# Fitting a nanobody to a DUF7736 domain-containing protein

This site on a DUF7736 domain-containing protein posed a mixed chemical problem. Prolines and other nonpolar residues offered surfaces to bury, while arginines, glutamines and a histidine needed polar partners or access to water.

Target sequence: MTSSRKEFPMATVLTVVTGTFLVPLQQVQDLVQHMTGGPVPPHLIRQASRACRDYLREQYGWMAGVSLNPDEEDSAKWLAYWEKERGATMGVPVMPQGRFVIADPIAEFAKAGGFGGDQ

Starting nanobody: QVQLVESGGGLVQPGGSLRLSCAASGFTFSDYDMIWVRQAPGKGPEWIAYITSGGNTYRDDSTKGRFTISRDNAKNTLYLQMTSLKPEDTALYYCARFKDDSGDSFYRGPGTQVTVSS

Computed backbone of the complex, before any changes:
Amino acid sequence: MTSSRKEFPMATVLTVVTGTFLVPLQQVQDLVQHMTGGPVPPHLIRQASRACRDYLREQYGWMAGVSLNPDEEDSAKWLAYWEKERGATMGVPVMPQGRFVIADPIAEFAKAGGFGGDQ
Amino acid sequence: QVQLVESGGGLVQPGGSLRLSCAASGFTFSDYDMIWVRQAPGKGPEWIAYITSGGNTYRDDSTKGRFTISRDNAKNTLYLQMTSLKPEDTALYYCARFKDDSGDSFYRGPGTQVTVSS
Repeated sequence: MTSSRKEFPMATVLTVVTGTFLVPLQQVQDLVQHMTGGPVPPHLIRQASRACRDYLREQYGWMAGVSLNPDEEDSAKWLAYWEKERGATMGVPVMPQGRFVIADPIAEFAKAGGFGGDQ
Repeated sequence: QVQLVESGGGLVQPGGSLRLSCAASGFTFSDYDMIWVRQAPGKGPEWIAYITSGGNTYRDDSTKGRFTISRDNAKNTLYLQMTSLKPEDTALYYCARFKDDSGDSFYRGPGTQVTVSS
């Protein structure tokens, strides 16, 4: 469970780390569901991805300096560089329980009374 | 000023169909993800269908195959096509927008009532 590591393409990992799309949203969903240990509905993928990014940058020092500006860099060459340096895939840990706290906009709005209560 | 106005709800028999519409104004509609949320009596709100600004669609498993979300960015309109309606689909249906899943970007309309009853 918490000791489980699963292999993911470096492209998927670096999409999470940089916040720049290198892969489709479904592949990001797969990674963040693994790291958070539970279902991540599509509307929460970006929130989960940010939490996963923070955790990955904490666990892997080399990721702290990794960034991509697709307006100034060739994304394919950039990715190829990192795949050569760090591998085509990597083992990704599950985050400790409680490290990610869902702040679902629907639930947050409901708590503020935004849906008119129990009708 | 941001507005979302849902329409197309009403009373329908089990097995029937409805098409919900949501007219958007006061923001750049094409920049936002959109979501249909429903709230049945005595229950909390639940997401049922989600469409990204880029047009990719997702549905909650419980409604898979019966509800289809779509958008027309030229008309600033979001749609929910509902088929094979069941009494448990009775709820107030809200259209909502958000960007970057931030609570600050979240906004929903007043909702349209769908009642499935024989």

All structures and outcomes were computed, not measured experimentally. Numbering runs sequentially along each chain rather than by an antibody scheme, and residues belong to the binder unless marked as the target's.

Initially, CDR1 and CDR2 met the region around target P42, H43 and R46. CDR3 aspartates paired with target R50, while F106 and framework residues covered target I106, F109 and F115. Each trial was compared with the working design, the best sequence up to that point.

## 1. Y50H

Computed scoring placed Y50H far below the working design. In CDR2, Y50 had rested against target P42 and H43 and hydrogen-bonded to target R46. The variant had no reliable pose, but smaller, more polar histidine probably covered that surface poorly.

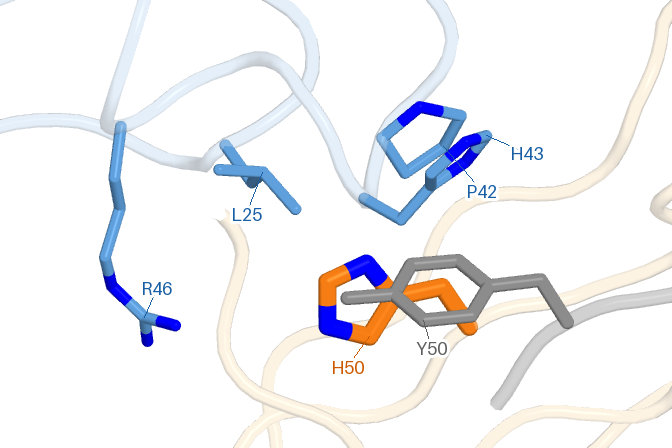
Y50H, with the old side chain gray, the new one orange, and target L25, P42, H43 and R46 blue. Here and below, any dashes link polar atoms that lie close in one sampled model; the text follows the consensus of the predictions, so the two can differ.

## 2. Y50I

Against the target, the Y50I variant was predicted to perform worse than the working design. Its placement was uncertain. Isoleucine is nonpolar but lacks tyrosine's flat ring and reach, suggesting that hydrophobicity alone was insufficient here.

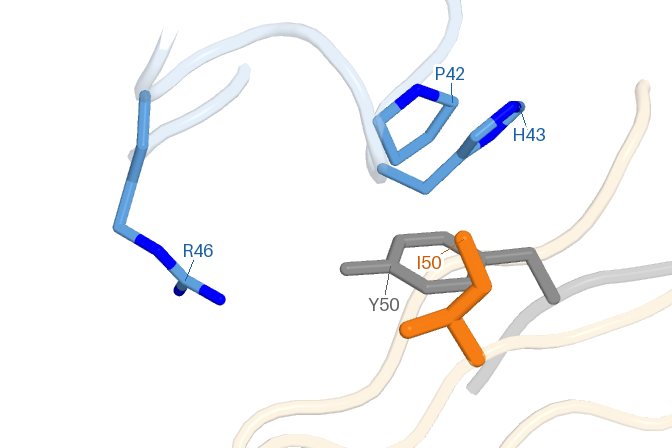
Y50I beside target P42, H43 and R46.

## 3. Y50H+D101G

The Y50H+D101G form was expected to grip the target far less tightly. Besides replacing Y50, it removed a CDR3 aspartate that had touched target R46 and Q47, hydrogen-bonded to the latter's backbone and formed a salt bridge with target R50. No dependable pose emerged, and Y50H alone had already done badly, leaving glycine's role unclear.

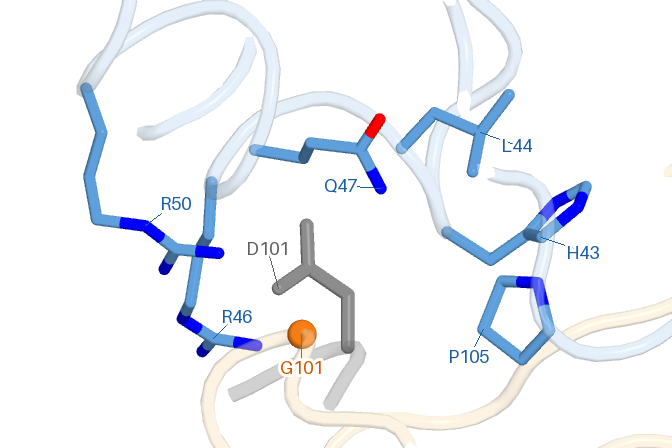
D101G overlaid on the earlier pose, near target R46, Q47 and R50.

## 4. Y50R

The takeaway for Y50R was that predicted binding deteriorated sharply. Its contacts could not be assigned, but it traded aromatic packing for a positive charge near target R46, which may have repelled it.

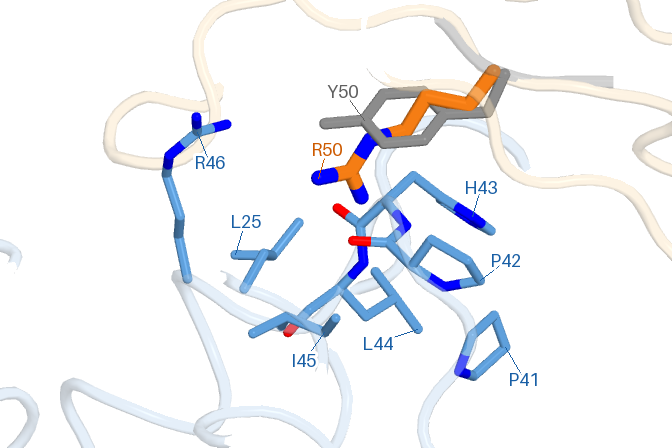
Y50R overlaid on the earlier pose, near target P42, H43 and R46.

## 5. Y58I

For mutant Y58I, modelled target binding was diminished. This CDR2 tyrosine had lain against target L25 and P42. The variant could not be placed confidently, though a branched side chain plausibly fitted there less well than a ring. The starting sequence remained the working design.

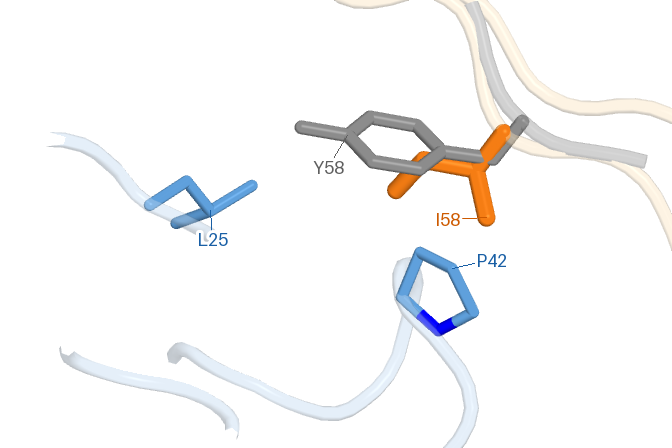
Y58I overlaid on the earlier pose, near target L25 and P42.

## 6. D104L

The predicted effect of D104L on binding was strongly favorable, and it was carried forward. In CDR3, D104 had made no lasting target contact, whereas leucine lay against target Q47, probably because it was easier to bury than a carboxylate.

The pose also shifted. Framework V37 and P45 moved from target F115 to target F109, Y58 gained a hydrogen bond to the backbone of target Q26, and D101 lost its salt bridge with target R50. The gain may have reflected this whole rearrangement.

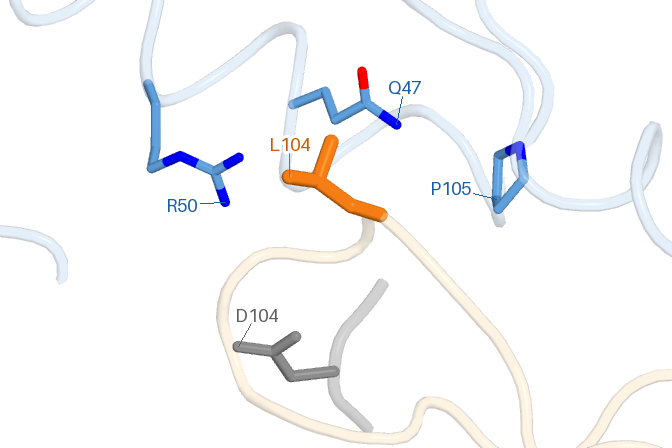
D104L near target Q47, R50 and P105, with the old binder overlaid on the new pose.

## 7. F98I+S102R

Computed scoring placed F98I+S102R below the working design. In CDR3, isoleucine kept F98's contact with target H43 but exchanged target R46 for target P105. Position 102 lost its backbone hydrogen bond to target R50, and arginine only grazed target A103. The pose shifted, undoing the recent V37, P45 and Y58 contacts, although D100 paired with target R50. Neither mutation could be blamed individually.

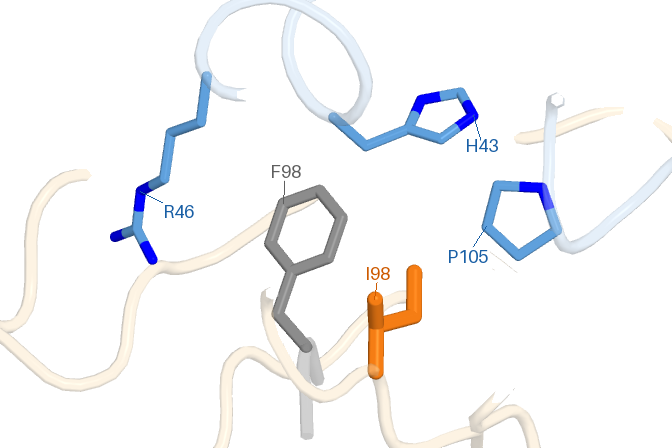
F98I beside target H43, R46 and P105.

## 8. Y58H

The Y58H variant was predicted to perform far worse than the working design. Tyrosine had covered target L25 and P42 and bonded to the backbone of target Q26. No trustworthy pose resulted; histidine was perhaps too small and polar for this patch.

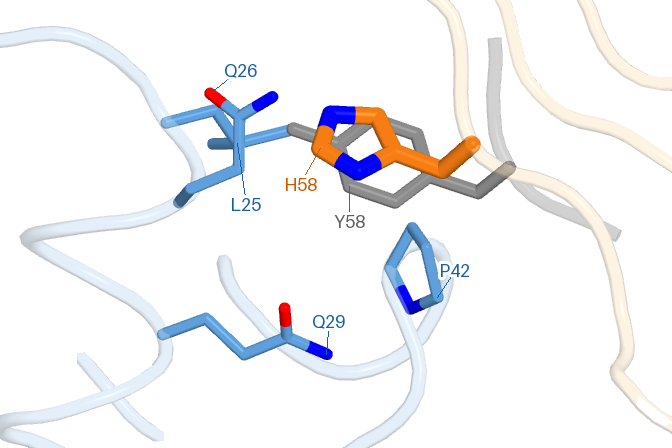
Y58H beside target L25, Q26, Q29 and P42.

## 9. Y50G+S105Y

The Y50G+S105Y form was expected to hold the target far less tightly. Glycine removed the ring covering target P42 and H43, while S105 in CDR3 had only brushed target P105 and E108. Losing Y50 was a plausible cause, but the new pose was uncertain and neither mutation was tried alone.

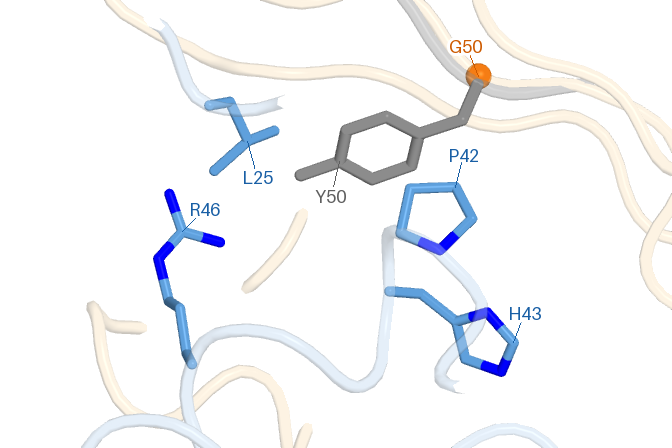
Y50G overlaid on the earlier pose, near target P42, H43 and R46.

## 10. F98K

For F98K, the takeaway was a steep deterioration in computed binding. F98 had pressed against target H43 and R46. Lysine's contacts were unresolved, but losing the ring and adding positive charge beside an arginine were both probably costly.

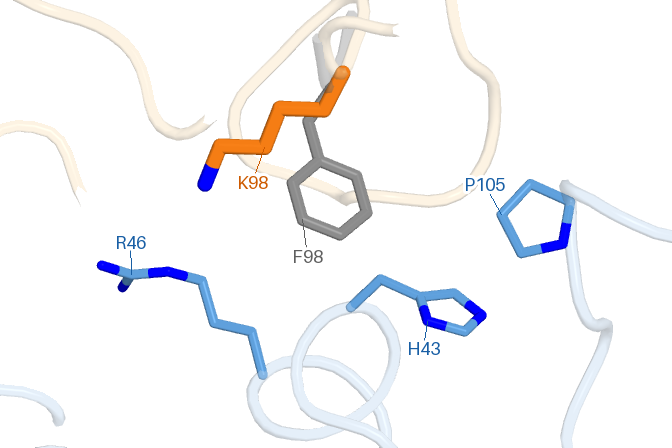
F98K beside target H43, R46 and P105.

## 11. F98V

Mutant F98V showed greatly diminished predicted binding. Valine, apparently too short to reach target H43 and R46, made no persistent contact. New packing of Y58 against target Q26 and F106 against target F115 did not compensate.

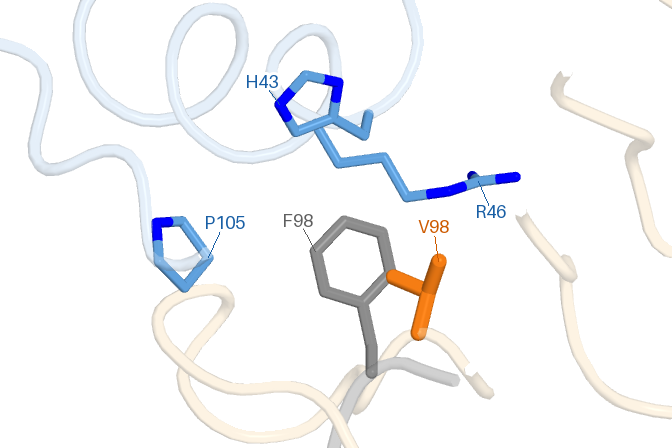
F98V with target H43, R46 and P105.

## 12. S102G

The modelled effect of S102G on binding was detrimental. The backbone hydrogen bond to target R50 disappeared, and glycine merely skimmed target A103. As the pose moved, V37 and P45 returned to target F115, D100 met target R46, and Y58 lost its bond to target Q26. Glycine retains the backbone's bonding groups, so altered loop flexibility may have been responsible.

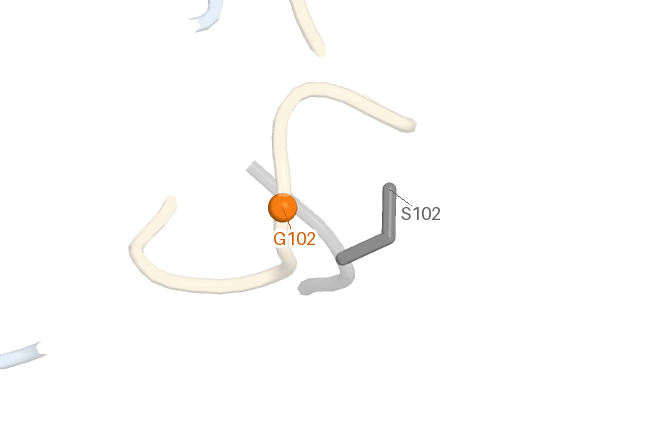
S102G, with the old binder overlaid on the new pose and no target residue close enough to draw.

## 13. L104W

Computed scoring put L104W far below the working design. Leucine had fitted against target Q47, but the variant found no convincing pose. Tryptophan's rigid double ring may have been too bulky.

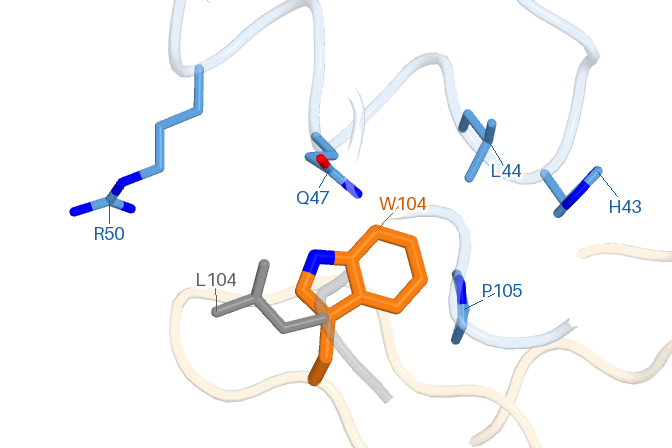
L104W beside target H43, Q47, R50 and P105.

## 14. F106V

Against the target, F106V was predicted to perform far worse than the working design. This CDR3 phenylalanine had spanned target P105, I106 and F109. Valine's placement was uncertain, but it was probably too small to cover that nonpolar patch.

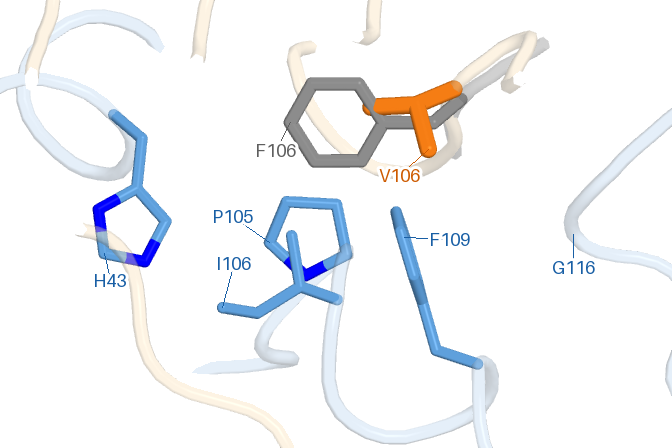
F106V beside target P105, I106 and F109.

## 15. D33Q+Y58W

The D33Q+Y58W form was expected to grip far less tightly. D33Q removed the charge behind CDR1's salt bridge with target R46, while Y58W enlarged the ring beside target L25, Q26 and P42. With no reliable pose or separate trials, either mutation or both could have been responsible.

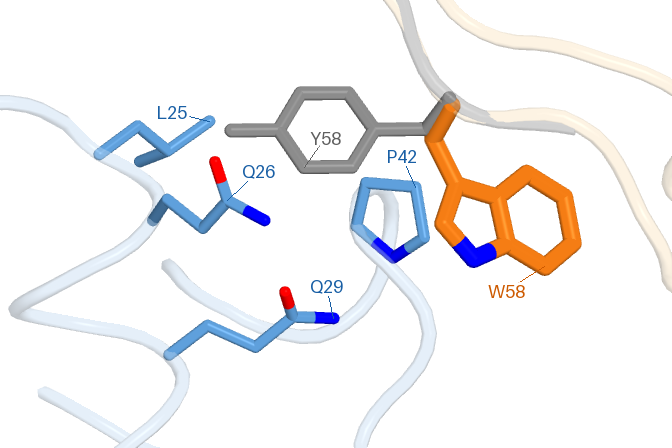
Y58W overlaid on the earlier pose, near target L25, Q26, Q29 and P42.

## 16. I35T

The takeaway for I35T was that predicted binding deteriorated greatly. I35 in CDR1 had leaned against target H43. The new geometry was unresolved, but smaller, polar threonine presumably supported that ring less well. The working design still carried only D104L.

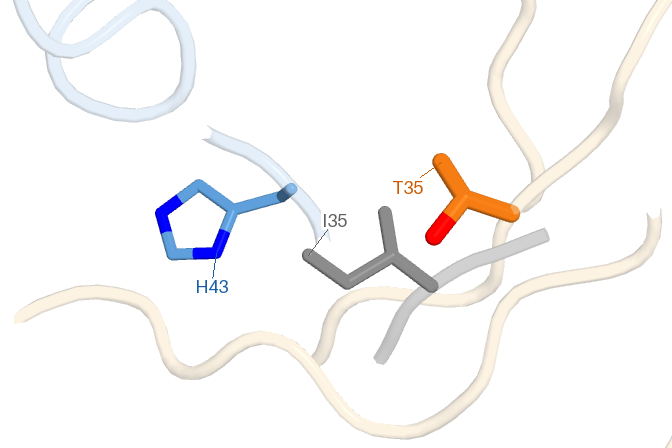
I35T beside target H43.

## 17. N56E+S102D

In mutant N56E+S102D, predicted target binding was enhanced, and both mutations were kept. N56 in CDR2 had lacked a stable contact, whereas glutamate hydrogen-bonded to the backbone of target L25 and Q26; backbone NH groups are natural partners for a carboxylate. D102 lost serine's backbone bond and only brushed target Q47 and R50, though its charge may have suited the arginine. T52 also met target L25, and F106 met target H43. Neither mutation's contribution was isolated.

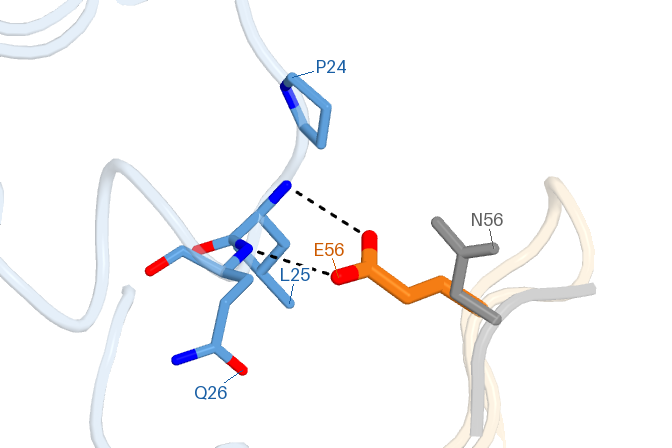
N56E beside target P24, L25 and Q26.

## 18. Y58F

The computed effect of Y58F on binding was favorable, and it joined the working design. Removing the hydroxyl cost the hydrogen bond to the backbone of target Q26, but the ring stayed against target L25, Q26 and P42 and added target Q29. E56 also settled against target P24 and L25. With glutamate already bonding to that backbone, the hydroxyl may have been dispensable.

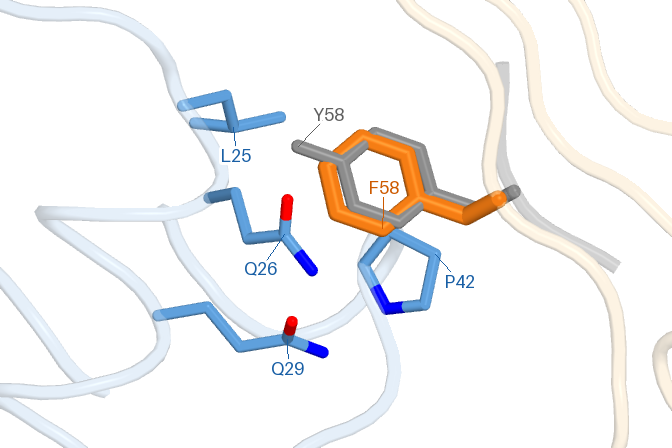
Y58F beside target L25, Q26, Q29 and P42.

## 19. E56D+D100E

Computed scoring placed E56D+D100E below the working design. D56 lost glutamate's packing and backbone bonds, only grazing target P24 and Q26, although T57 gained a backbone hydrogen bond to target Q26. In CDR3, E100 lost aspartate's faint contact with target R46. Shorter reach at position 56 was a plausible but unisolated cause, and neither mutation was kept.

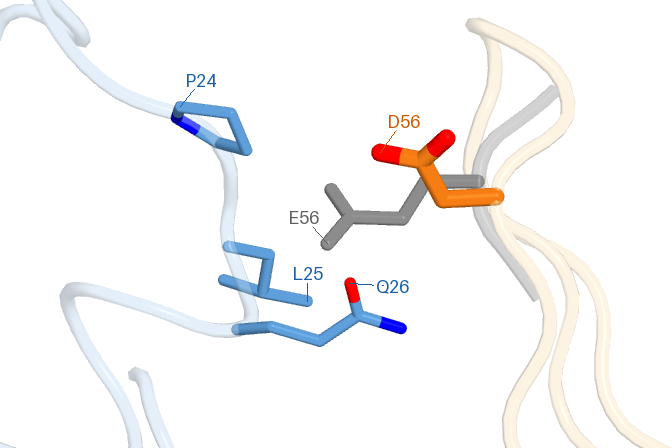
E56D beside target P24, L25 and Q26.

## The resulting design

The best design overall was N56E+Y58F+S102D+D104L, predicted to bind far better than the start, with a confidently modelled interface.

Final sequence: QVQLVESGGGLVQPGGSLRLSCAASGFTFSDYDMIWVRQAPGKGPEWIAYITSGGETFRDDSTKGRFTISRDNAKNTLYLQMTSLKPEDTALYYCARFKDDDGLSFYRGPGTQVTVSS

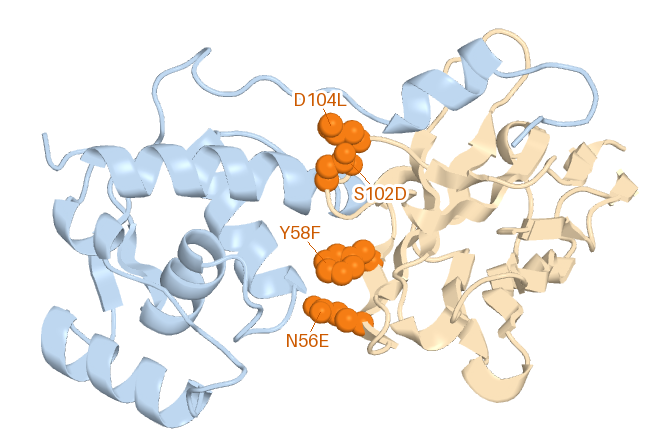
The final complex, with the target pale blue, the binder pale orange and the mutated side chains as orange spheres.

## What this target wants

The predictions favored broad nonpolar coverage. I35, W47, Y50 and F98 gathered around target P42 and H43, while F106, V37 and P45 covered target I106 and F109. Among the residues tried, tyrosine suited position 50, phenylalanine suited 58, 98 and 106, and leucine suited 104, against target Q47.

The favored polar contacts paired D33 with target R46, a long acidic side chain at 56 with the backbone of target L25 and Q26, and the backbones of D102 and G103 with target R50 and Q47, respectively.

The predictions argued against replacing the interface rings or I35 with smaller, more polar or non-aromatic alternatives, Y58F excepted. They also disfavored positive charge at 50 or 98 beside target R46, glycine at 102 and tryptophan at 104.